Editing a minibinder against a FeS cluster biogenesis domain-containing protein

The target is a FeS cluster biogenesis domain-containing protein from Burkholderiales.

Target sequence: MITVTPAAARQILIAAEQAGMEEPLLRIAARFDDDTDELEIGMGFDDRREQDEEIRSEGVILLVSPTSRVPLEGTVLDYVETAPDEFRFVFGRDPQHED

Starting binder: MRRRRRSRYIVYVYVEYEVERDGRRETYTEEAVRVAYDEEEVRRVIAEFRTAFLELFAELKARRMFLYFRIRRLR

Computed backbone of the complex, before any changes:
Amino acid sequence: MITVTPAAARQILIAAEQAGMEEPLLRIAARFDDDTDELEIGMGFDDRREQDEEIRSEGVILLVSPTSRVPLEGTVLDYVETAPDEFRFVFGRDPQHED
Amino acid sequence: MRRRRRSRYIVYVYVEYEVERDGRRETYTEEAVRVAYDEEEVRRVIAEFRTAFLELFAELKARRMFLYFRIRRLR
């Protein structure tokens, strides 16, 4: 399953609160990109849909459609320092999952 | 450009958002286009937009907003 780190969750929850959201519903959607041979992952604040899987992680409610569930297995959303004083959201793999 | 550059990718950045005005809900899609010279730069561009997304969401006062990408390899 997909999860978020505490650092990423803190930034997401701050943004949801500033926007006045009642619930921090974050949609993660994945599709394979033939040109890069990599998974493209979209994200955003969205409404629930009937077919979504809901995953609670660090106070964030992740919404995942059926087509994104398998591609997102073992994925972790983190918020990390990628350069001095530059922090970015990144998607990586859970260390517990097979390489 | 005056000098030939080794752009290898076009990154299309899409933001779909919904706002509510006067009791009506309106959906918009905005597009930004970036060029990138290698896959590392593609990842950097994407990460920058993902981070900027949160500030934009609050500024637009959107009910929902979804960020996604399309990448085209050149040559």
């Amino acid at each position: 399953m997909i999860t978020v780190t505490p650092a990423a969750a803190r930034q997401i929850l701050i943004a949801a609160e500033q926007a006045g959201m009642e619930e921090p519903l974050l949609r993660i959607a994945a599709r394979f990109d033939d040109d890069t041979d990599e998974l493209e992952i979209g994200m955003g604040f969205d409404d629930r849909r009937e077919q979504d899987e809901e995953i609670r992680s660090e106070g964030v409610i992740l919404l995942v459609s059926p087509t994104s569930r398998v591609p997102l297995e073992g994925t972790v959303l983190d918020y990390v320092e990628t350069a001095p004083d530059e922090f970015r959201f990144v998607f990586g793999r859970d260390p517990q999952h097979e390489d | 450009m005056r000098r030939r550059r080794r752009s290898r990718y076009i990154v299309y950045v899409y933001v779909e958002y919904e706002v509510e005005r006067d009791g009506r809900r309106e959906t918009y899609t905005e597009e930004a286009v970036r060029v990138a010279y290698d896959e590392e730069e593609v990842r950097r561009v994407i990460a920058e937009f993902r981070t900027a997304f949160l500030e934009l969401f609050a500024e637009l006062k959107a009910r929902r907003m979804f960020l996604y990408f399309r990448i085209r390899r050149l040559r």

All structures and binding changes here are computed predictions, not measurements.

The first mutant is R50→S, in the binder's first helix. Carrying it, the complex is predicted to be more stable than with the starting binder. The arginine hydrogen-bonds to the backbone of target I41 and lies against M43 and F91, while serine only grazes M43, F89 and F91. Elsewhere, binder I46 reaches target F91, F57 reaches A15, and Y68 hydrogen-bonds to E40. Some close approaches between like charges disappear, as does binder E48's salt bridge to target R88. Removing a long, charged side chain from a greasy patch may let the helix settle better. This mutant becomes the parent sequence.

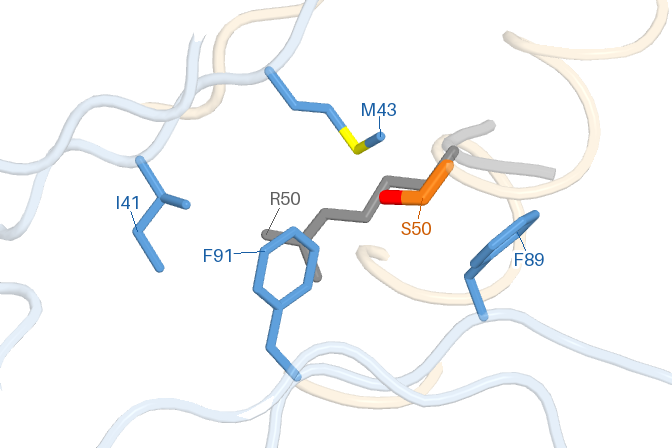
R50→S near target I41, M43, F89 and F91, with the old side chain gray, the new one orange and target residues blue. Each close-up shows one of several predicted models, with close polar atoms joined by dashes; only those that persist from model to model count as bonds in the text.

Next is R70→N, in the binder's third strand. Predicted recognition of the target is intact in this variant, about level with the parent sequence. Arginine touches target E38 and E40 and forms a salt bridge with E38, whereas asparagine touches and hydrogen-bonds to E40. Binder R72 takes up a salt bridge with E38, which may offset the loss. R70 stays.

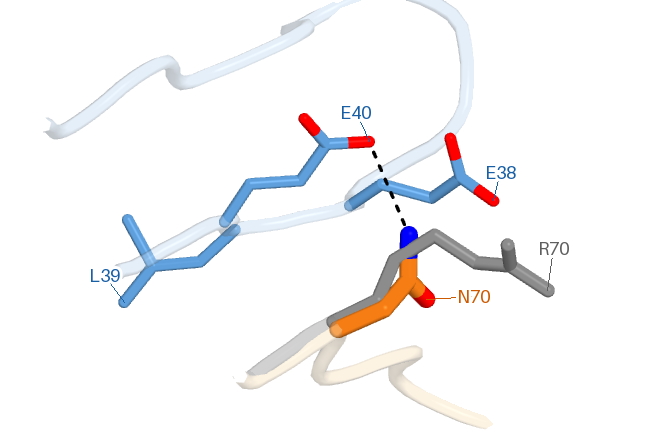
R70→N beside target E38, L39 and E40.

With E48→D in the helix and F66→M in the strand, modelled binding comes out stronger than for the parent sequence. Glutamate hardly reaches target R88, but the shorter aspartate forms a salt bridge with it. Methionine keeps the phenylalanine's contacts with target R27, M43 and G44, trading G42 for D46. Binder Y68 now rests against target G42 and loses its hydrogen bond to E40. Either the better placed charge or the more flexible side chain could be responsible, and both edits are carried forward.

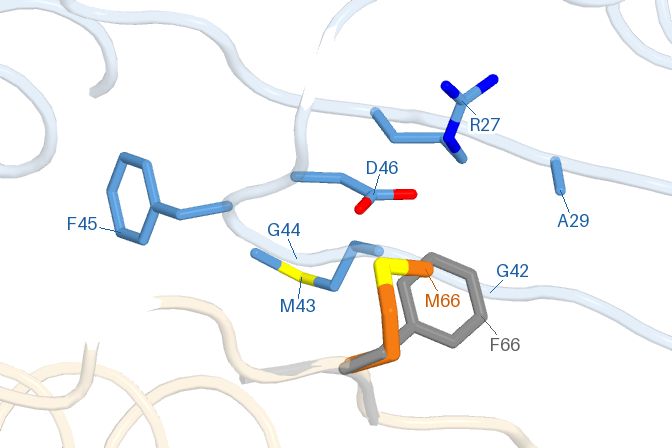
F66→M with target R27, G42, M43, G44 and D46.

The form carrying K61→Y, in the loop after the helix, and M66→E is predicted to grip the target far less tightly than the parent sequence. Tyrosine loses the lysine's hydrogen bond to the backbone of target Q18. Glutamate gives up the methionine's packing and puts a negative charge near target D46. Binder L54 also loses target I12 and A15, and R63 loses its salt bridge to D47. Repulsion between the acids is a plausible cause, but the tyrosine may contribute too. Neither edit is kept.

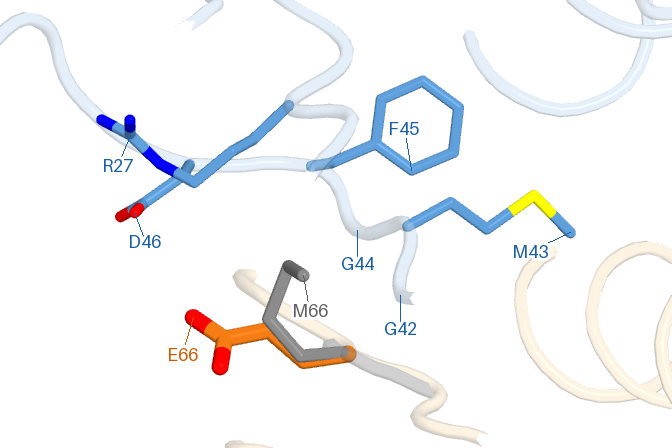
M66→E with target R27, M43, G44 and D46.

The computed effect of F57→V on binding is neutral. This helix position touches target A19, M21 and F45 as a phenylalanine, and only F45 as a valine. That suggests the ring's extra reach is dispensable here, provided a nonpolar side chain still meets F45. The parent sequence keeps F57.

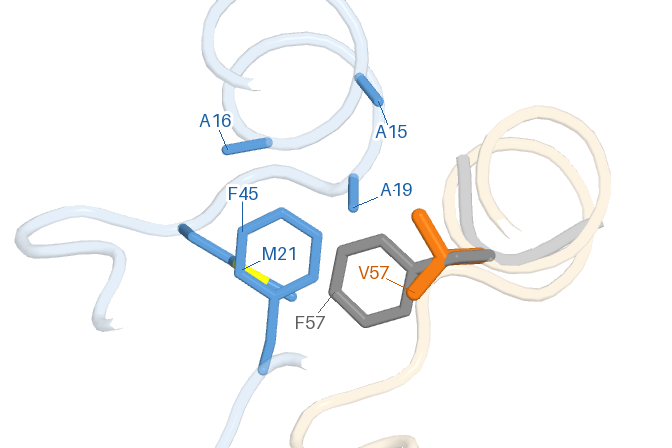
F57→V near target A19, M21 and F45.

Carrying K61→R, the modelled complex appears as stable as that of the parent sequence. The loop lysine's hydrogen bond to the backbone of target Q18 gives way to glancing contact with Q18 and A19. Either that bond is worth little, or another long, positive side chain is an adequate substitute. K61 stays.

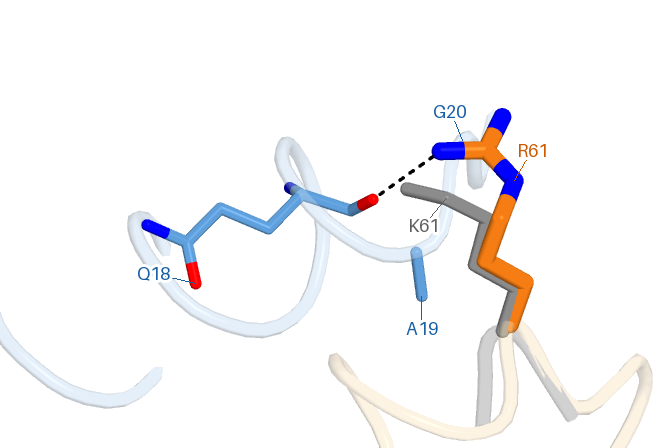
K61→R beside target Q18, A19 and G20.

In the R64→M variant, predicted recognition of the target is poorer. Near the start of the binder's third strand, arginine forms a salt bridge with target D46, though it also sits close to the target's positive R49. Methionine still touches D46 but cannot pair with its charge. Binder M66 loses contact with target D46 too, and Y68 with E40. The salt bridge seems to be worth more than any relief from repulsion by R49, and R64 is retained.

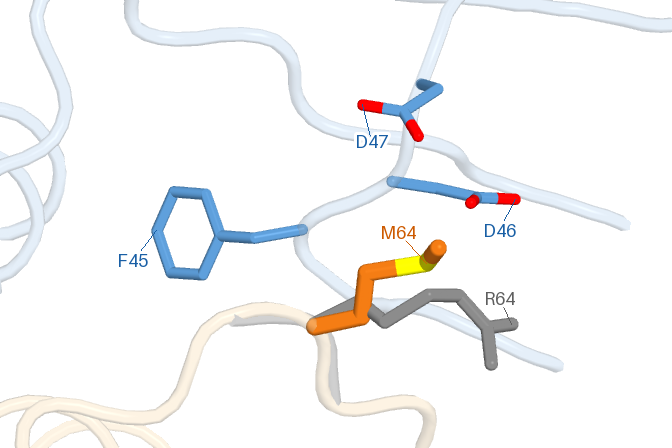
R64→M beside target F45, D46 and D47.

With K61→R and R63→K together, predicted binding comes out about equal to the parent sequence. This time the arginine at 61 preserves the hydrogen bond to the backbone of target Q18. Lysine at 63, in the strand, has no lasting target contact, so the salt bridge to D47 is lost there, but binder R25 forms one instead. Target D47 may simply accept a positive partner from more than one position. Neither edit is adopted.

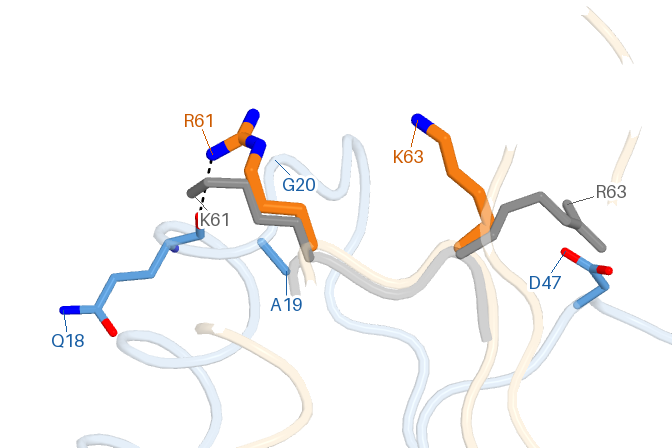
K61→R and R63→K with target Q18, A19, G20 and D47.

The L67→Q form of the binder is expected to grip the target just as tightly as the parent sequence. Both residues make a backbone-to-backbone hydrogen bond with target M43, the kind that pairs neighboring strands. That bond needs no particular side chain, which probably explains why a polar replacement is tolerated. Binder R64 gains contact with target D47 while F53 loses M43. L67 stays.

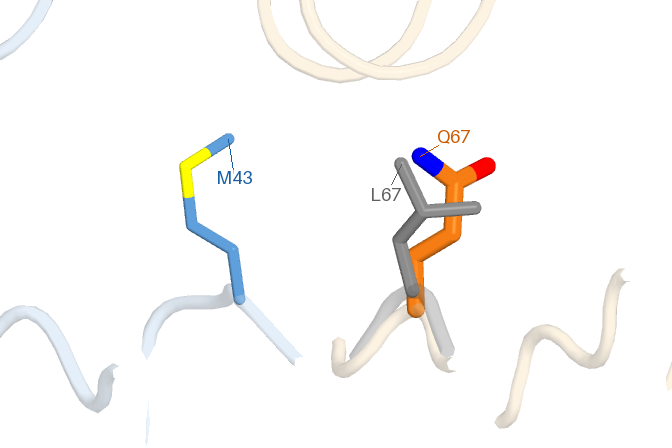
L67→Q next to target M43.

The predicted effect of M65→A on binding is neutral. This strand position also works through its main chain, hydrogen-bonding to the backbone of target F45 before and after the edit. Binder Y68 slips away from target E40 at no evident cost. The methionine side chain seems to add little, and the parent sequence is unchanged.

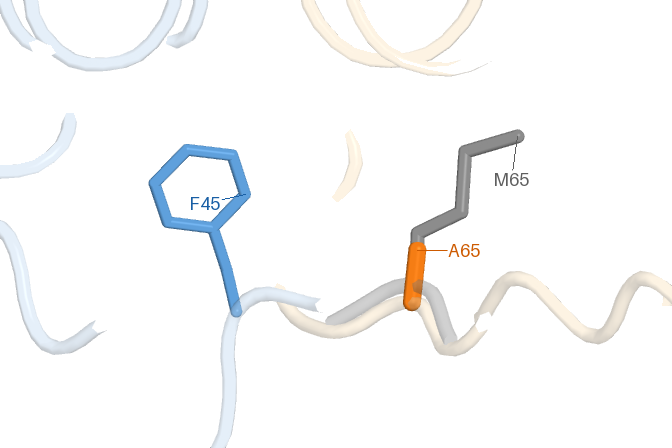
M65→A next to target F45.

Carrying L54→T in the helix, the complex is predicted to be about as stable as with the parent sequence. Leucine sits against target Q11, I12, A15, F45 and F89, while the smaller, more polar threonine holds on to F89 alone. Binder F53 also loses target M43, and Y68 loses E40. The contacts don't explain why so much lost packing costs so little. The edit is not kept.

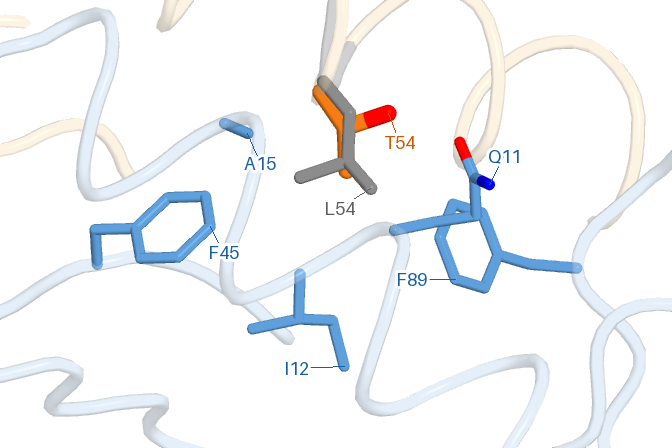
L54→T with target Q11, I12, A15, F45 and F89.

In the L54→F variant, modelled recognition of the target is better. Phenylalanine keeps the leucine's contacts with target I12, A15, F45 and F89, lets go of Q11, and extends to L26 and M43. Along the strand, binder F69 gains contact with target I41 while Y68 loses E40. The ring plausibly suits this nonpolar pocket between the target's helix and strands, although the threonine result warns against treating binding as a simple function of size. This mutant is the new parent sequence.

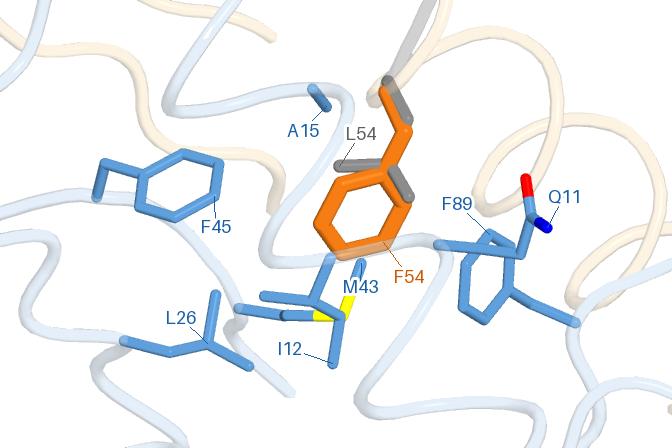
L54→F among target I12, A15, L26, M43, F45 and F89.

With F53→M, at the neighboring helix position, computed binding comes out stronger than for the parent sequence. Phenylalanine touches target M43, G44 and F45, and methionine keeps just M43 and G44, so added contact cannot explain the gain. Perhaps a flexible, unbranched chain lies more comfortably over the target's strand beside the newly enlarged binder residue 54. M53 is carried forward.

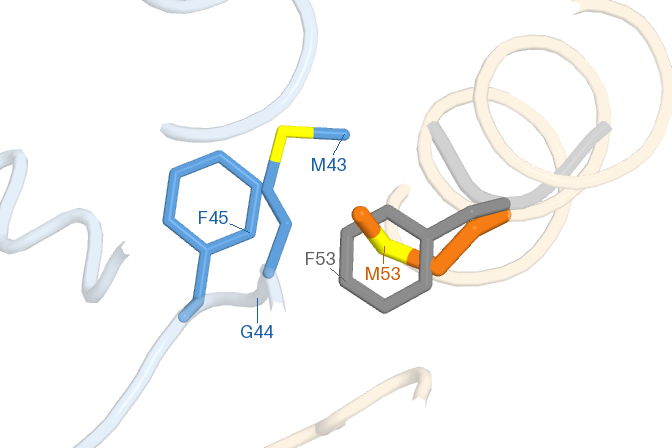
F53→M over target M43, G44 and F45.

The M66→L form is predicted to grip the target just as tightly as the parent sequence. Leucine retains the methionine's contacts with target R27, G44 and D46, and drops M43. A medium-sized, uncharged side chain seems to serve at this strand position whether or not it is branched. M66 stays.

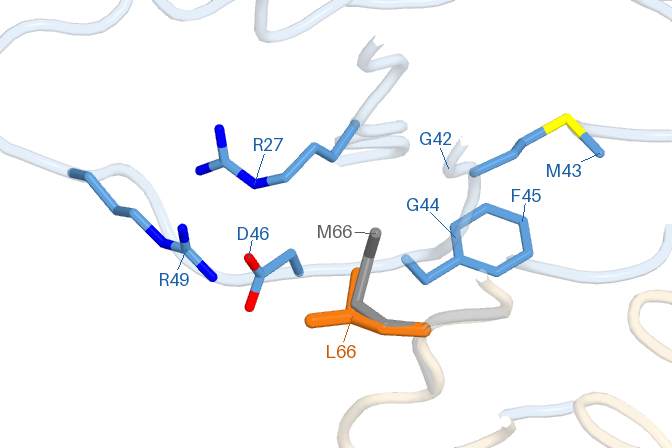
M66→L with target R27, M43, G44 and D46.

The modelled effect of M53→K on binding is negative. Methionine covers target M43 and G44, but lysine finds no stable contact. Binder S50 and L67 move against target M43 and Y68 against E40, yet F54 loses I12 and A15, and R64 loses D47. The two side chains are similarly long and flexible, so the likely problem is a charge that prefers water to this nonpolar surface. The edit is dropped.

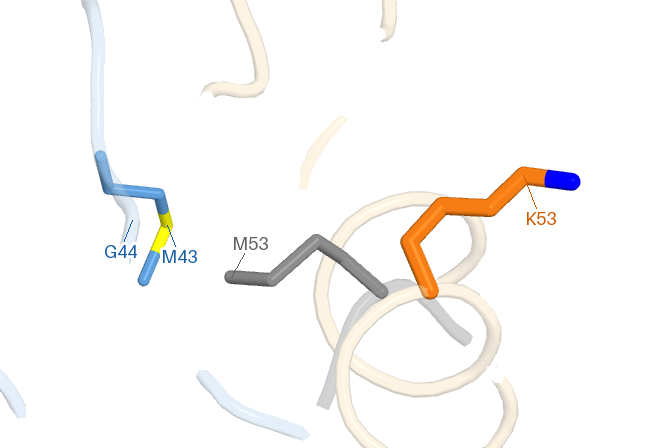
M53→K near target M43 and G44.

Carrying L67→I and I71→M, both in the third strand, the predicted complex appears as stable as that of the parent sequence. Position 67 keeps its backbone hydrogen bond to target M43, and position 71 keeps both its backbone bond and its packing with L39. Binder R70 loses contact with target E40. With the strand pairing preserved, these conservative swaps seem to make little difference, and neither is adopted.

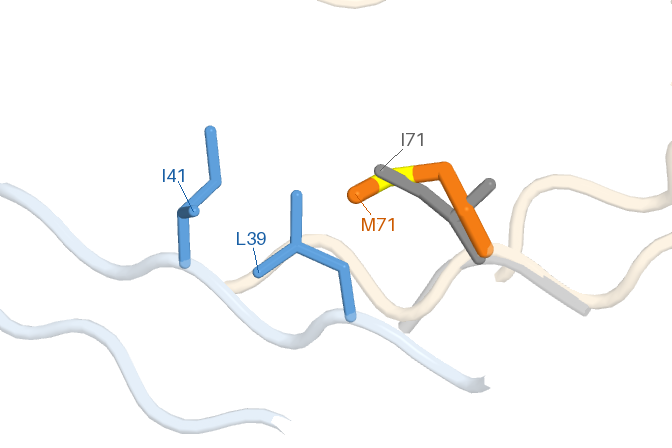
I71→M beside target L39 and I41.

In the variant with F54→I and M65→A, predicted recognition of the target is intact. Isoleucine still meets target M43, F45 and F89 but no longer I12, A15 or L26, and alanine keeps the backbone bond to F45. Binder M53 loses target M43 and G44, and F57 loses A19. In exchange, binder R63 hydrogen-bonds to the backbone of target A19 and G20, and R64 pairs with the backbone of F45. These new bonds may compensate for the thinner packing, so the result doesn't show that isoleucine alone matches phenylalanine. The parent sequence stands.

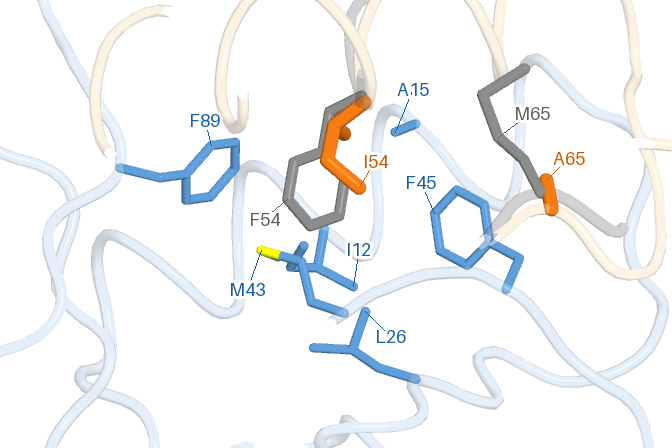
F54→I and M65→A with target I12, A15, L26, M43, F45 and F89.

With M53→L and F57→Y in the helix, computed binding comes out weaker than for the parent sequence. Leucine keeps target M43 but loses G44. Tyrosine keeps M21 and F45 and adds a hydrogen bond to the F45 backbone, but loses A19. Binder A58 also leaves target A15, and K61 loses its hold on Q18 and A19. The end of the binder's helix seems to pull away from the target's helix, though neither edit can be singled out as the cause. Both are discarded.

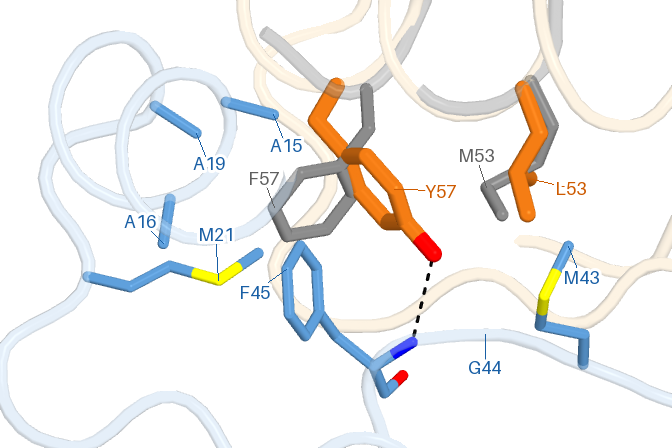
F57→Y and M53→L with target A19, M21, M43, G44 and F45.

The best design overall carries E48→D, R50→S, F53→M, L54→F and F66→M. It is predicted to bind far better than the starting binder, and its interface is modelled with confidence.

Final binder: MRRRRRSRYIVYVYVEYEVERDGRRETYTEEAVRVAYDEEEVRRVIADFSTAMFELFAELKARRMMLYFRIRRLR

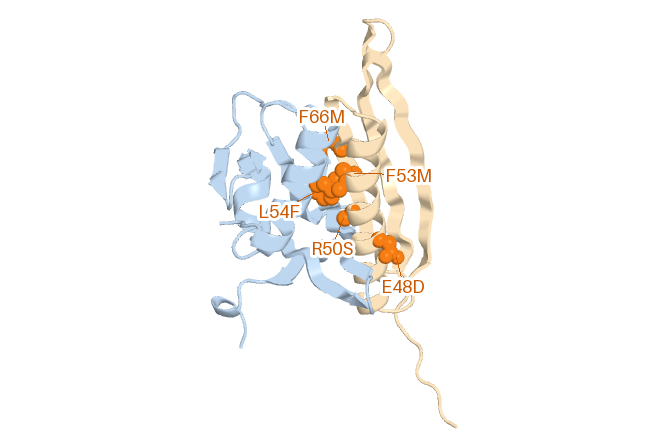
The whole final complex, with the target pale blue, the binder pale orange and the side chains that differ from the start as orange spheres.

For this target, the predictions favor a binder strand paired along target L39, I41, M43 and F45, with a helix covering the adjacent nonpolar surface. Binder positions 71, 69, 67 and 65 do the pairing through their backbones, and the side chains tried at 65, 67 and 71 are tolerated. In the helix, the predictions favor a small serine at 50, methionine at 53, and phenylalanine at 54 in the pocket lined by target I12, A15, L26, M43, F45 and F89, though smaller residues at 54 cost less than their lost contacts suggest. Binder T51 hydrogen-bonds to the backbone of target F89, and either phenylalanine or valine at 57 serves against F45. Position 66 does well with methionine or leucine.

Around that core, the favored design matches charges, with binder D48 facing target R88, R64 facing D46, R63 facing D47, and R70 and R72 facing E38. The arginine at 64 looks the hardest to replace among the arginines edited there, since other residues can step in for 63 and 70. The predictions argue against a long, charged side chain at 50 or 53 and against removing the positive charge at 64. They also disfavor glutamate at 66 combined with tyrosine at 61, and leucine at 53 combined with tyrosine at 57, although those edits are only tested in pairs.